# A minibinder against a PqqD family protein

The starting design, an 85-residue minibinder, lays its first helix across the strands and adjoining loops of its target, a PqqD family protein from Intrasporangiaceae. A loop from the binder also reaches the target's helices. All structures and binding effects described here are computed, and none has been measured.

Target sequence: MTDTVWRLEPDLAVVESPGRVVVLDLTTPRTARPFVMEGSAHAIWQALDGRPTTDQLVARVAAAFGLPAADVEPDVLGFLAELESRGLVSRVPPDRSMTG

Starting design: PRLLEGLPREERRRYFQEALREFDRALARRDAARRRRRRGRRRPPRRPWRPRIPIAELDAGDRTKLILRNEDGLRYQVALPPPPQ

The predicted pose of the binder on its target:
Amino acid sequence: MTDTVWRLEPDLAVVESPGRVVVLDLTTPRTARPFVMEGSAHAIWQALDGRPTTDQLVARVAAAFGLPAADVEPDVLGFLAELESRGLVSRVPPDRSMTG
Amino acid sequence: PRLLEGLPREERRRYFQEALREFDRALARRDAARRRRRRGRRRPPRRPWRPRIPIAELDAGDRTKLILRNEDGLRYQVALPPPPQ
Repeated sequence: MTDTVWRLEPDLAVVESPGRVVVLDLTTPRTARPFVMEGSAHAIWQALDGRPTTDQLVARVAAAFGLPAADVEPDVLGFLAELESRGLVSRVPPDRSMTG
Repeated sequence: PRLLEGLPREERRRYFQEALREFDRALARRDAARRRRRRGRRRPPRRPWRPRIPIAELDAGDRTKLILRNEDGLRYQVALPPPPQ
């Protein structure tokens, strides 16, 4: 039923470095500020690659930290909500016809 | 604001990526300085996945004018330990 996947917004500038990712929303570049993600935030951001479902994302993060999924899930969901509220990610249906 | 709106999407992205790269270098220098101070003070947290806090940035006199935080930067994280006192 809940088959949504998470998508990174396409209009971002992204700079990755060891242990950090910095992103900027290019739709409002004059007023936007860079978002800096380190540690677990960086790991969550990296786990968003490939349009995962929420369950896949939680599993990837849990595996990356060697923790049970239940231990990371609330924080992962809260962070996703924050990213979504700031326009950096979106929930979309799993539509494989979006060929790029 | 027509300079940015008139650029192709890839050129606009490239322009801002270069600016972000300079910002990231500044963060890396700040990080290195923090690590040298922390090695003499306290250990890393035992749970690398703990606090769900907004970005905490120290204001130490005029050092808060560093562009890492207040000018062009917004740090956003899930589960960081509190900043050292």

The binder's Phe16, Leu20, Phe23 and Leu27 rest on a largely hydrophobic surface, while its Trp49 sits among the target's Ser40, Ile44, Val61 and Val72. Each step is compared with the reference, the best design so far, and every replacement is in the binder.

## The first helix and third strand

What does R9Y + V78I do? Binder Arg9 packs against target Pro10 and hydrogen-bonds to its backbone, while Val78 has no lasting contact. Predicted binding is about the same, so the reference stays. In a shifted pose, Tyr9 hydrogen-bonds to target Asp11 and touches Leu26, but binder Arg12 loses its bonds to those two residues. Gains and losses may cancel.

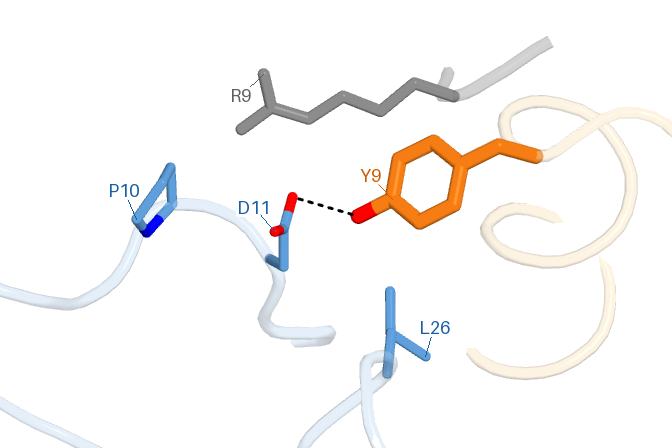
R9Y near target Pro10, Asp11 and Leu26, with the old side chain gray, the new one orange and target residues blue. Each close-up shows one of several predicted models, with close polar atoms joined by dashes; a bond that most other predictions lack is treated as absent in the text.

How does the charge reversal R75E fare? Binder Arg75, on the third strand, makes no steady contact with the target. The modelled interaction is essentially unchanged, and the replacement is dropped. Although the pose moves, Glu75 also stays clear of the target, which probably explains why its charge matters little.

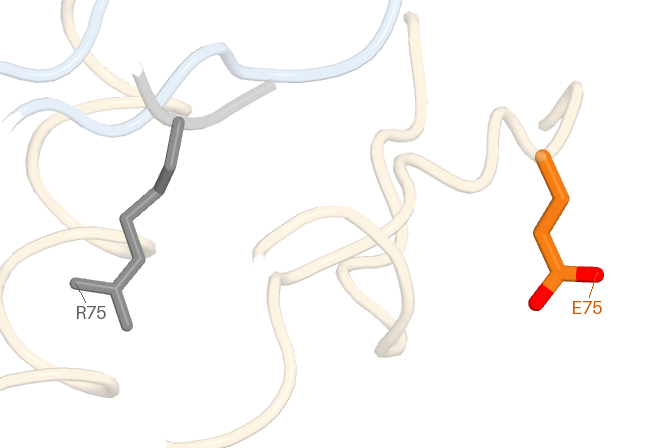
R75E, with the old binder laid onto the new pose and no target residue close enough to draw.

What follows from D24F + V78T? Binder Asp24 touches target Val15, hydrogen-bonds to Ser17 and forms a salt bridge with Arg20; binder Val78 is away from the interface. The pair is predicted to bind worse and is discarded. No reliable pose emerges, so the cause is uncertain, though phenylalanine cannot supply aspartate's polar side-chain bonds.

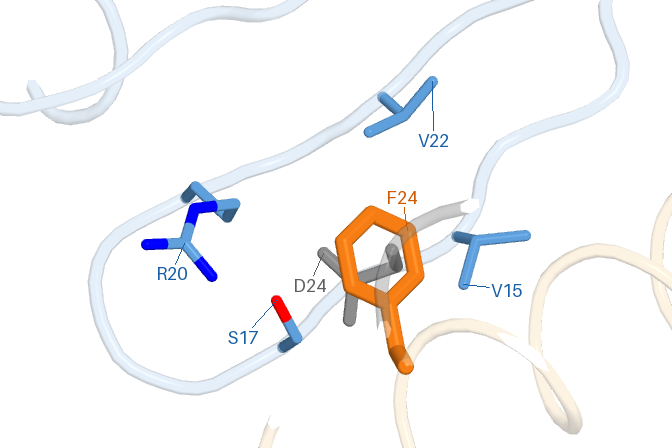
D24F beside target Val15, Ser17, Arg20 and Val22.

And R21G + L27Q? Binder Arg21 grazes target Val15, and binder Leu27 packs against target Arg20 and Val36. This variant comes out behind in the prediction, again without a trustworthy pose, and is set aside. Glycine may loosen the helix, or glutamine may suit a greasy contact poorly; the two cannot be separated.

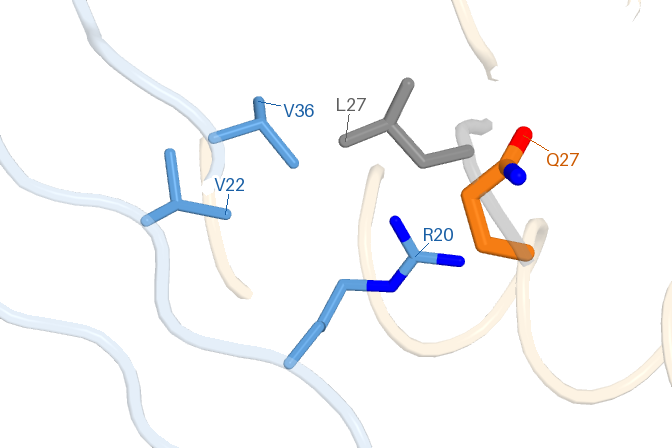
L27Q beside target Arg20, Val22 and Val36.

What happens with E5Y + F16G + R52E + Y76K? Binder Glu5 pairs with target Arg30, and Phe16 covers target Leu24, Leu26 and Pro29. Binder Arg52 and Tyr76 have no steady partners. The prediction stays roughly level, and the reference stands. The salt bridge goes, Gly16 only brushes the surface and Glu52 approaches the like charge of target Glu38. New contacts from binder Leu20 and Trp49 may compensate, or the lost ones may count for little.

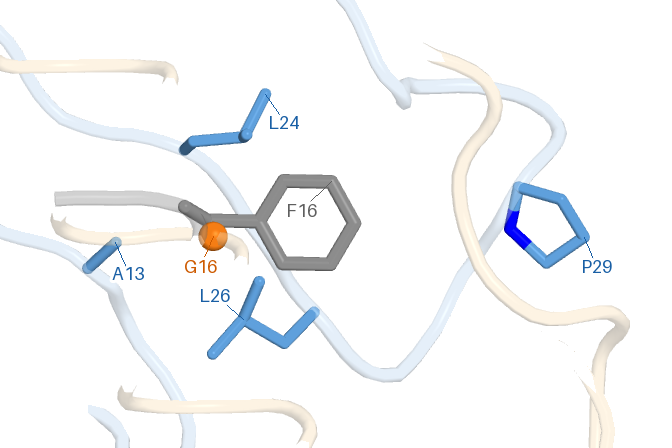
F16G near target Ala13, Leu24, Leu26 and Pro29.

## The first strand and the helix face

What is the effect of P54D? Binder Pro54, at the first strand, has no steady hold on the target. The variant is predicted to bind better and becomes the reference. Asp54 makes a backbone-to-backbone hydrogen bond with target Val36, and binder Pro51 and Ile53 gain packing nearby. Proline lacks a backbone NH, so removing it plausibly lets the strands pair, even though the new carboxylate lies near target Glu38.

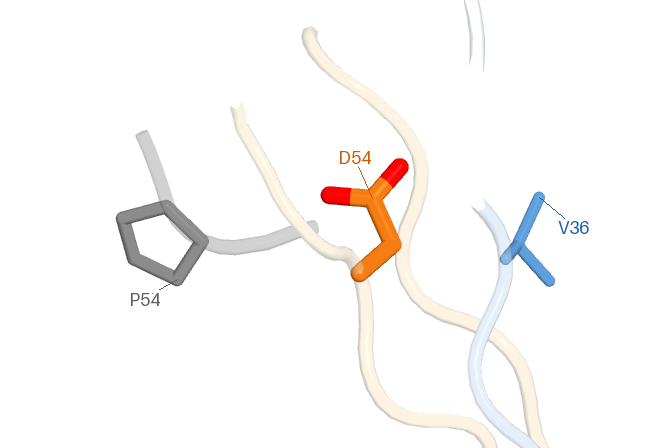
P54D beside target Val36, with the old binder laid onto the new pose.

Next door, what does I55E do? Binder Ile55 packs against target Arg33, Phe35 and Arg86. Predicted binding hardly moves, and isoleucine stays. Glu55 forms salt bridges with both arginines and still touches Phe35. Those bridges may only just repay the cost of removing water from a charged group.

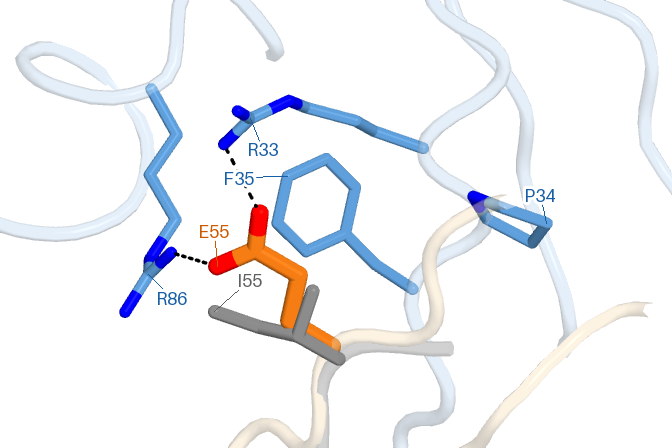
I55E among target Arg33, Pro34, Phe35 and Arg86.

How does F16Y + Q17E + R50P + L74V compare? Binder Phe16 now touches target Leu24 and Leu26, and Gln17 hydrogen-bonds to the backbone of target Val14. Binder Arg50 skims target Ser40 and Asp75, while Leu74 makes no lasting contact. The modelled interaction gets stronger, and all four are carried forward. Tyr16 also reaches target Pro29, Glu17 packs against target Ala13, and Pro50 keeps only light contacts. Wider aromatic coverage or a stiffer loop could help, but no single replacement can be credited.

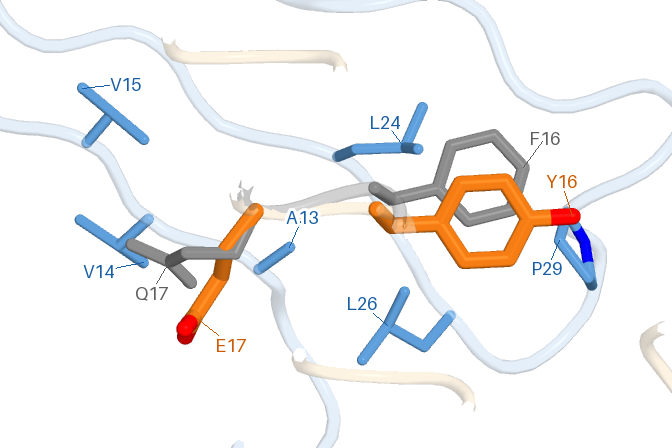
F16Y + Q17E near target Ala13, Val14, Val15, Leu24, Leu26 and Pro29.

What about Y16F + P50R + D54P + V78I? Binder Tyr16 covers the patch around target Leu26, Pro50 lightly touches target Ser40 and Asp75, Asp54 bonds to target Val36, and Val78 has no partner. The combination is predicted to bind more weakly and is not kept. Phe16 holds the same contacts and Arg50 gains a salt bridge with target Asp75, but Pro54 merely packs against Val36. The lost backbone bond is a likely contributor, consistent with P54D alone.

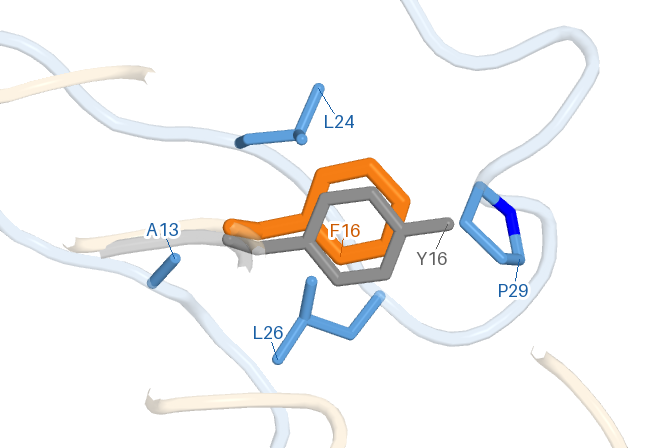
Y16F near target Ala13, Leu24, Leu26 and Pro29.

Where does E5D + L27M land? Binder Glu5 has no steady partner in this reference, and Leu27 rests on target Arg20 and Val36. The two designs are about even in the prediction, so the reference holds. Asp5 brushes target Pro29, while Met27 keeps Arg20 but leaves Val36. Another hydrophobic side chain seems tolerable at 27.

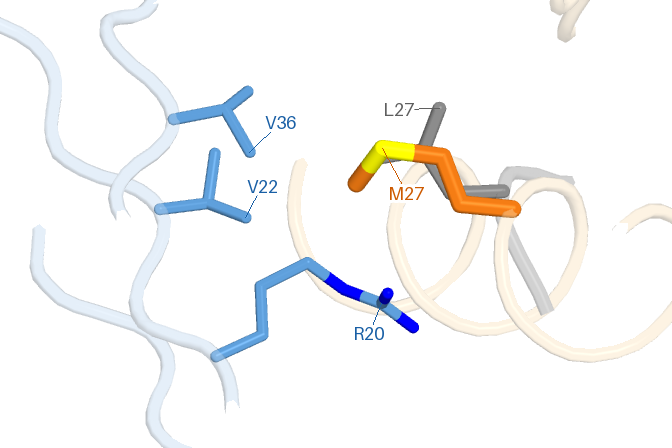
L27M beside target Arg20, Val22 and Val36.

## Helix, loop and strand around the target's sheet

What does D31I + A56F change? Binder Asp31 pairs with target Arg20 but sits near the like charge of Glu38. Binder Ala56 touches target Pro34 and shares a backbone hydrogen bond with it. This design is predicted to bind far more tightly and becomes the reference. Phe56 keeps that bond and extends to target Val36, and binder Leu68 joins in against Pro34. Ile31 only grazes Arg20 and Glu38. Fuller hydrophobic packing or relief of repulsion could be responsible; this step cannot tell them apart.

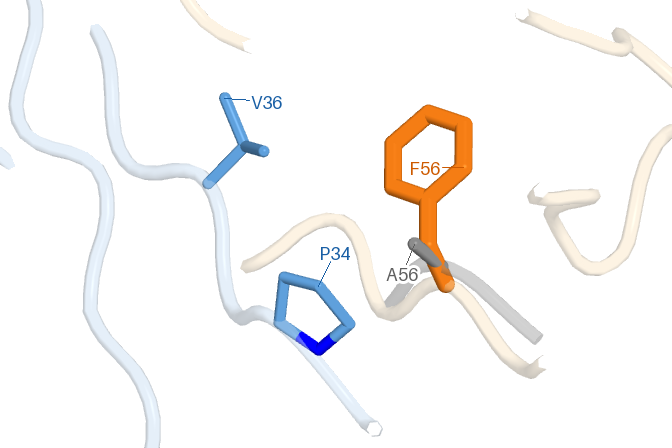
A56F beside target Pro34 and Val36.

How does L27M + F56A turn out? Binder Leu27 contacts target Arg20 and Val36, and Phe56 spans target Pro34 and Val36. The variant falls far behind in the prediction and is dropped. Met27 retains both partners, whereas Ala56 no longer reaches Val36, and several helix contacts disappear. Since methionine was tolerated earlier, suspicion falls on the missing ring.

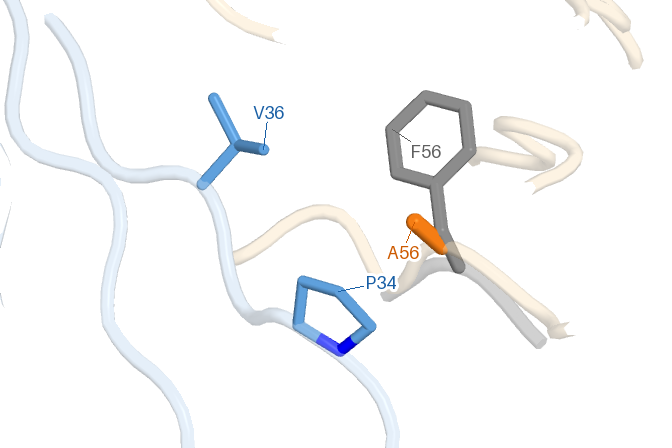
F56A beside target Pro34 and Val36.

What does I55E do in this reference? Binder Ile55 here lies against target Phe35 and Arg86. The modelled interaction gets much weaker, so isoleucine remains. Glu55 again bridges to target Arg33 and Arg86 and touches Phe35, so the contacts do not explain the difference from before. A replacement that is neutral in one design can evidently be costly in a close relative.

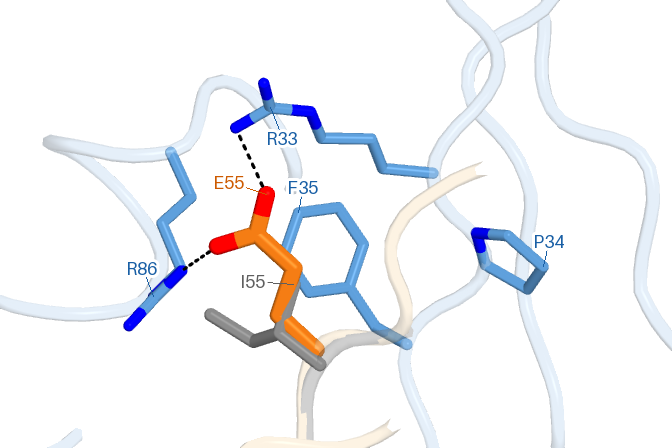
I55E among target Arg33, Pro34, Phe35 and Arg86.

What comes of Y16K + L58I? Binder Tyr16 packs against target Leu24, Leu26 and Pro29, while Leu58 just reaches target Thr31 and Ala32. Predicted binding is much the same, and neither is adopted. Lys16 still touches both leucines, and Ile58 settles on Ala32. Together with the earlier glycine variant, this suggests that position 16 does not require a ring.

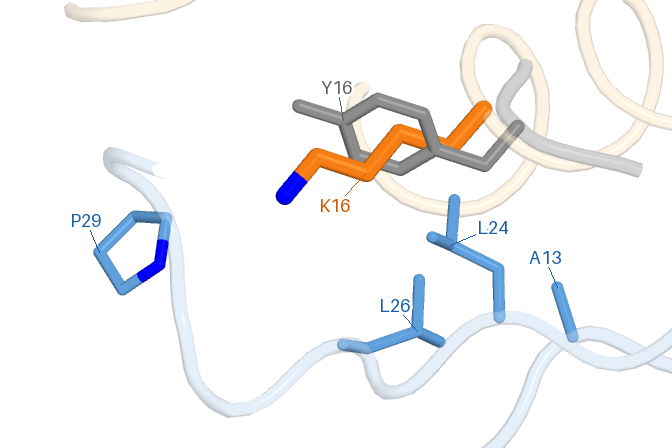
Y16K near target Ala13, Leu24, Leu26 and Pro29.

What results from P51E + I53V + F56M + E57S? Binder Pro51 nestles among target Ser40, Ala41, Ile44, Asp75 and Phe79, and Ile53 meets target Phe35, Met37 and Phe79. Binder Phe56 covers target Pro34 and Val36, and Glu57 touches target Arg33. The set is predicted to bind far worse and is discarded. The pose shifts: Glu51 has only a backbone bond to Ser40, Val53 moves to Val36 and Glu38, Met56 loses its hold, and Ser57 makes glancing contacts. Both backbone bonds along the strand vanish. Lost packing probably unseats this segment, though the blame cannot be divided.

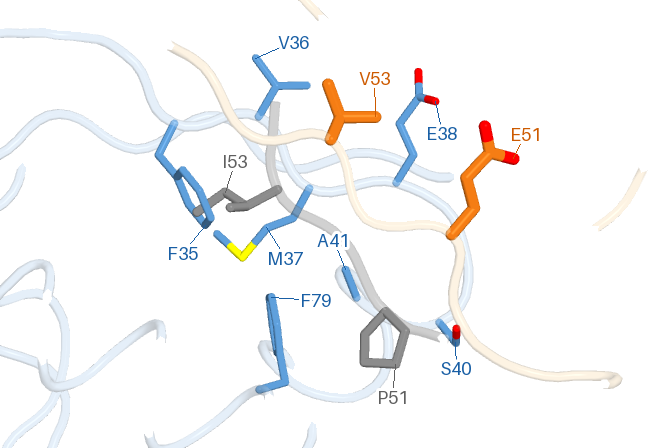
I53V + P51E near target Phe35, Val36, Met37, Glu38, Ser40, Ala41 and Phe79.

What does F56A do alone? Binder Phe56 packs against target Pro34 and Val36 and bonds to the Pro34 backbone. The modelled interaction becomes far weaker, and phenylalanine stays. Ala56 preserves the backbone bond but misses Val36, and binder Leu68 leaves Pro34. Because Ile31 is still present, this isolates the ring as a major contributor, probably through its packing.

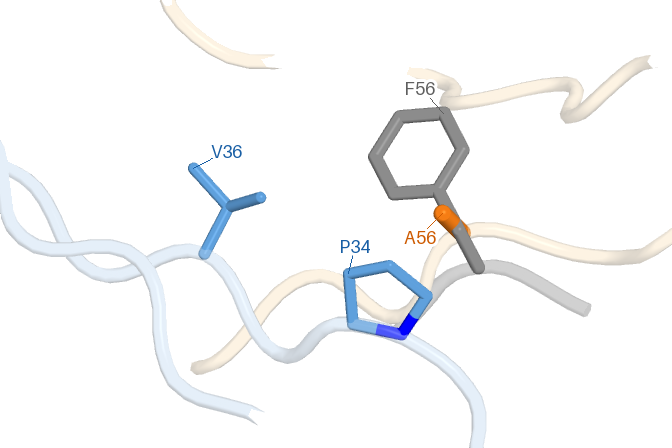
F56A beside target Pro34 and Val36.

## What this target wants from a binder

The best design carries F16Y + Q17E + D31I + R50P + P54D + A56F + L74V. It has a confidently modelled interface and is predicted to bind far better than the start.

Final design: PRLLEGLPREERRRYYEEALREFDRALARRIAARRRRRRGRRRPPRRPWPPRIDIFELDAGDRTKLILRNEDGVRYQVALPPPPQ

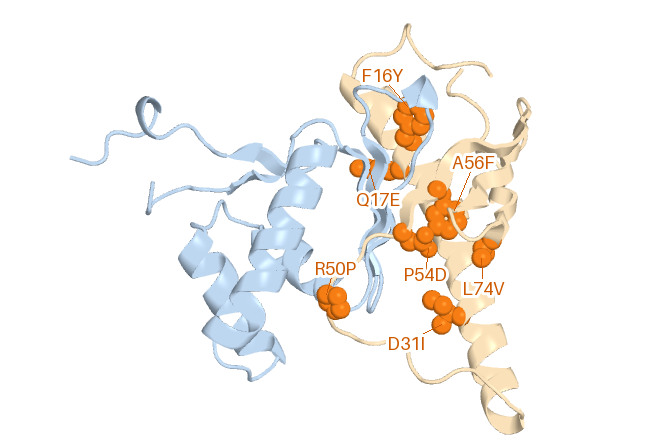
The final complex, with the target pale blue, the binder pale orange and side chains that differ from the start as orange spheres.

The predictions favor a binder strand paired with target Pro34 and Val36, with a free backbone NH at binder position 54, phenylalanine at 56 and hydrophobic isoleucine at 55. Before that strand, binder Trp49, Pro51 and Ile53 provide nonpolar packing against the target's helices and Phe35, although none was changed alone.

On the binder's helix, the modelled interface rests on hydrophobic Leu20, Phe23 and Leu27, with Asp24 supplying polar bonds to target Ser17 and Arg20. Binder position 16 appears permissive, and the third-strand positions tried show no clear preference.

The predictions argue against proline at 54, alanine at 56 and, once Ile31 and Phe56 are present, glutamate at 55. More tentatively, they discourage phenylalanine at 24, glycine at 21 combined with glutamine at 27, and trading hydrophobic packing for extra salt bridges.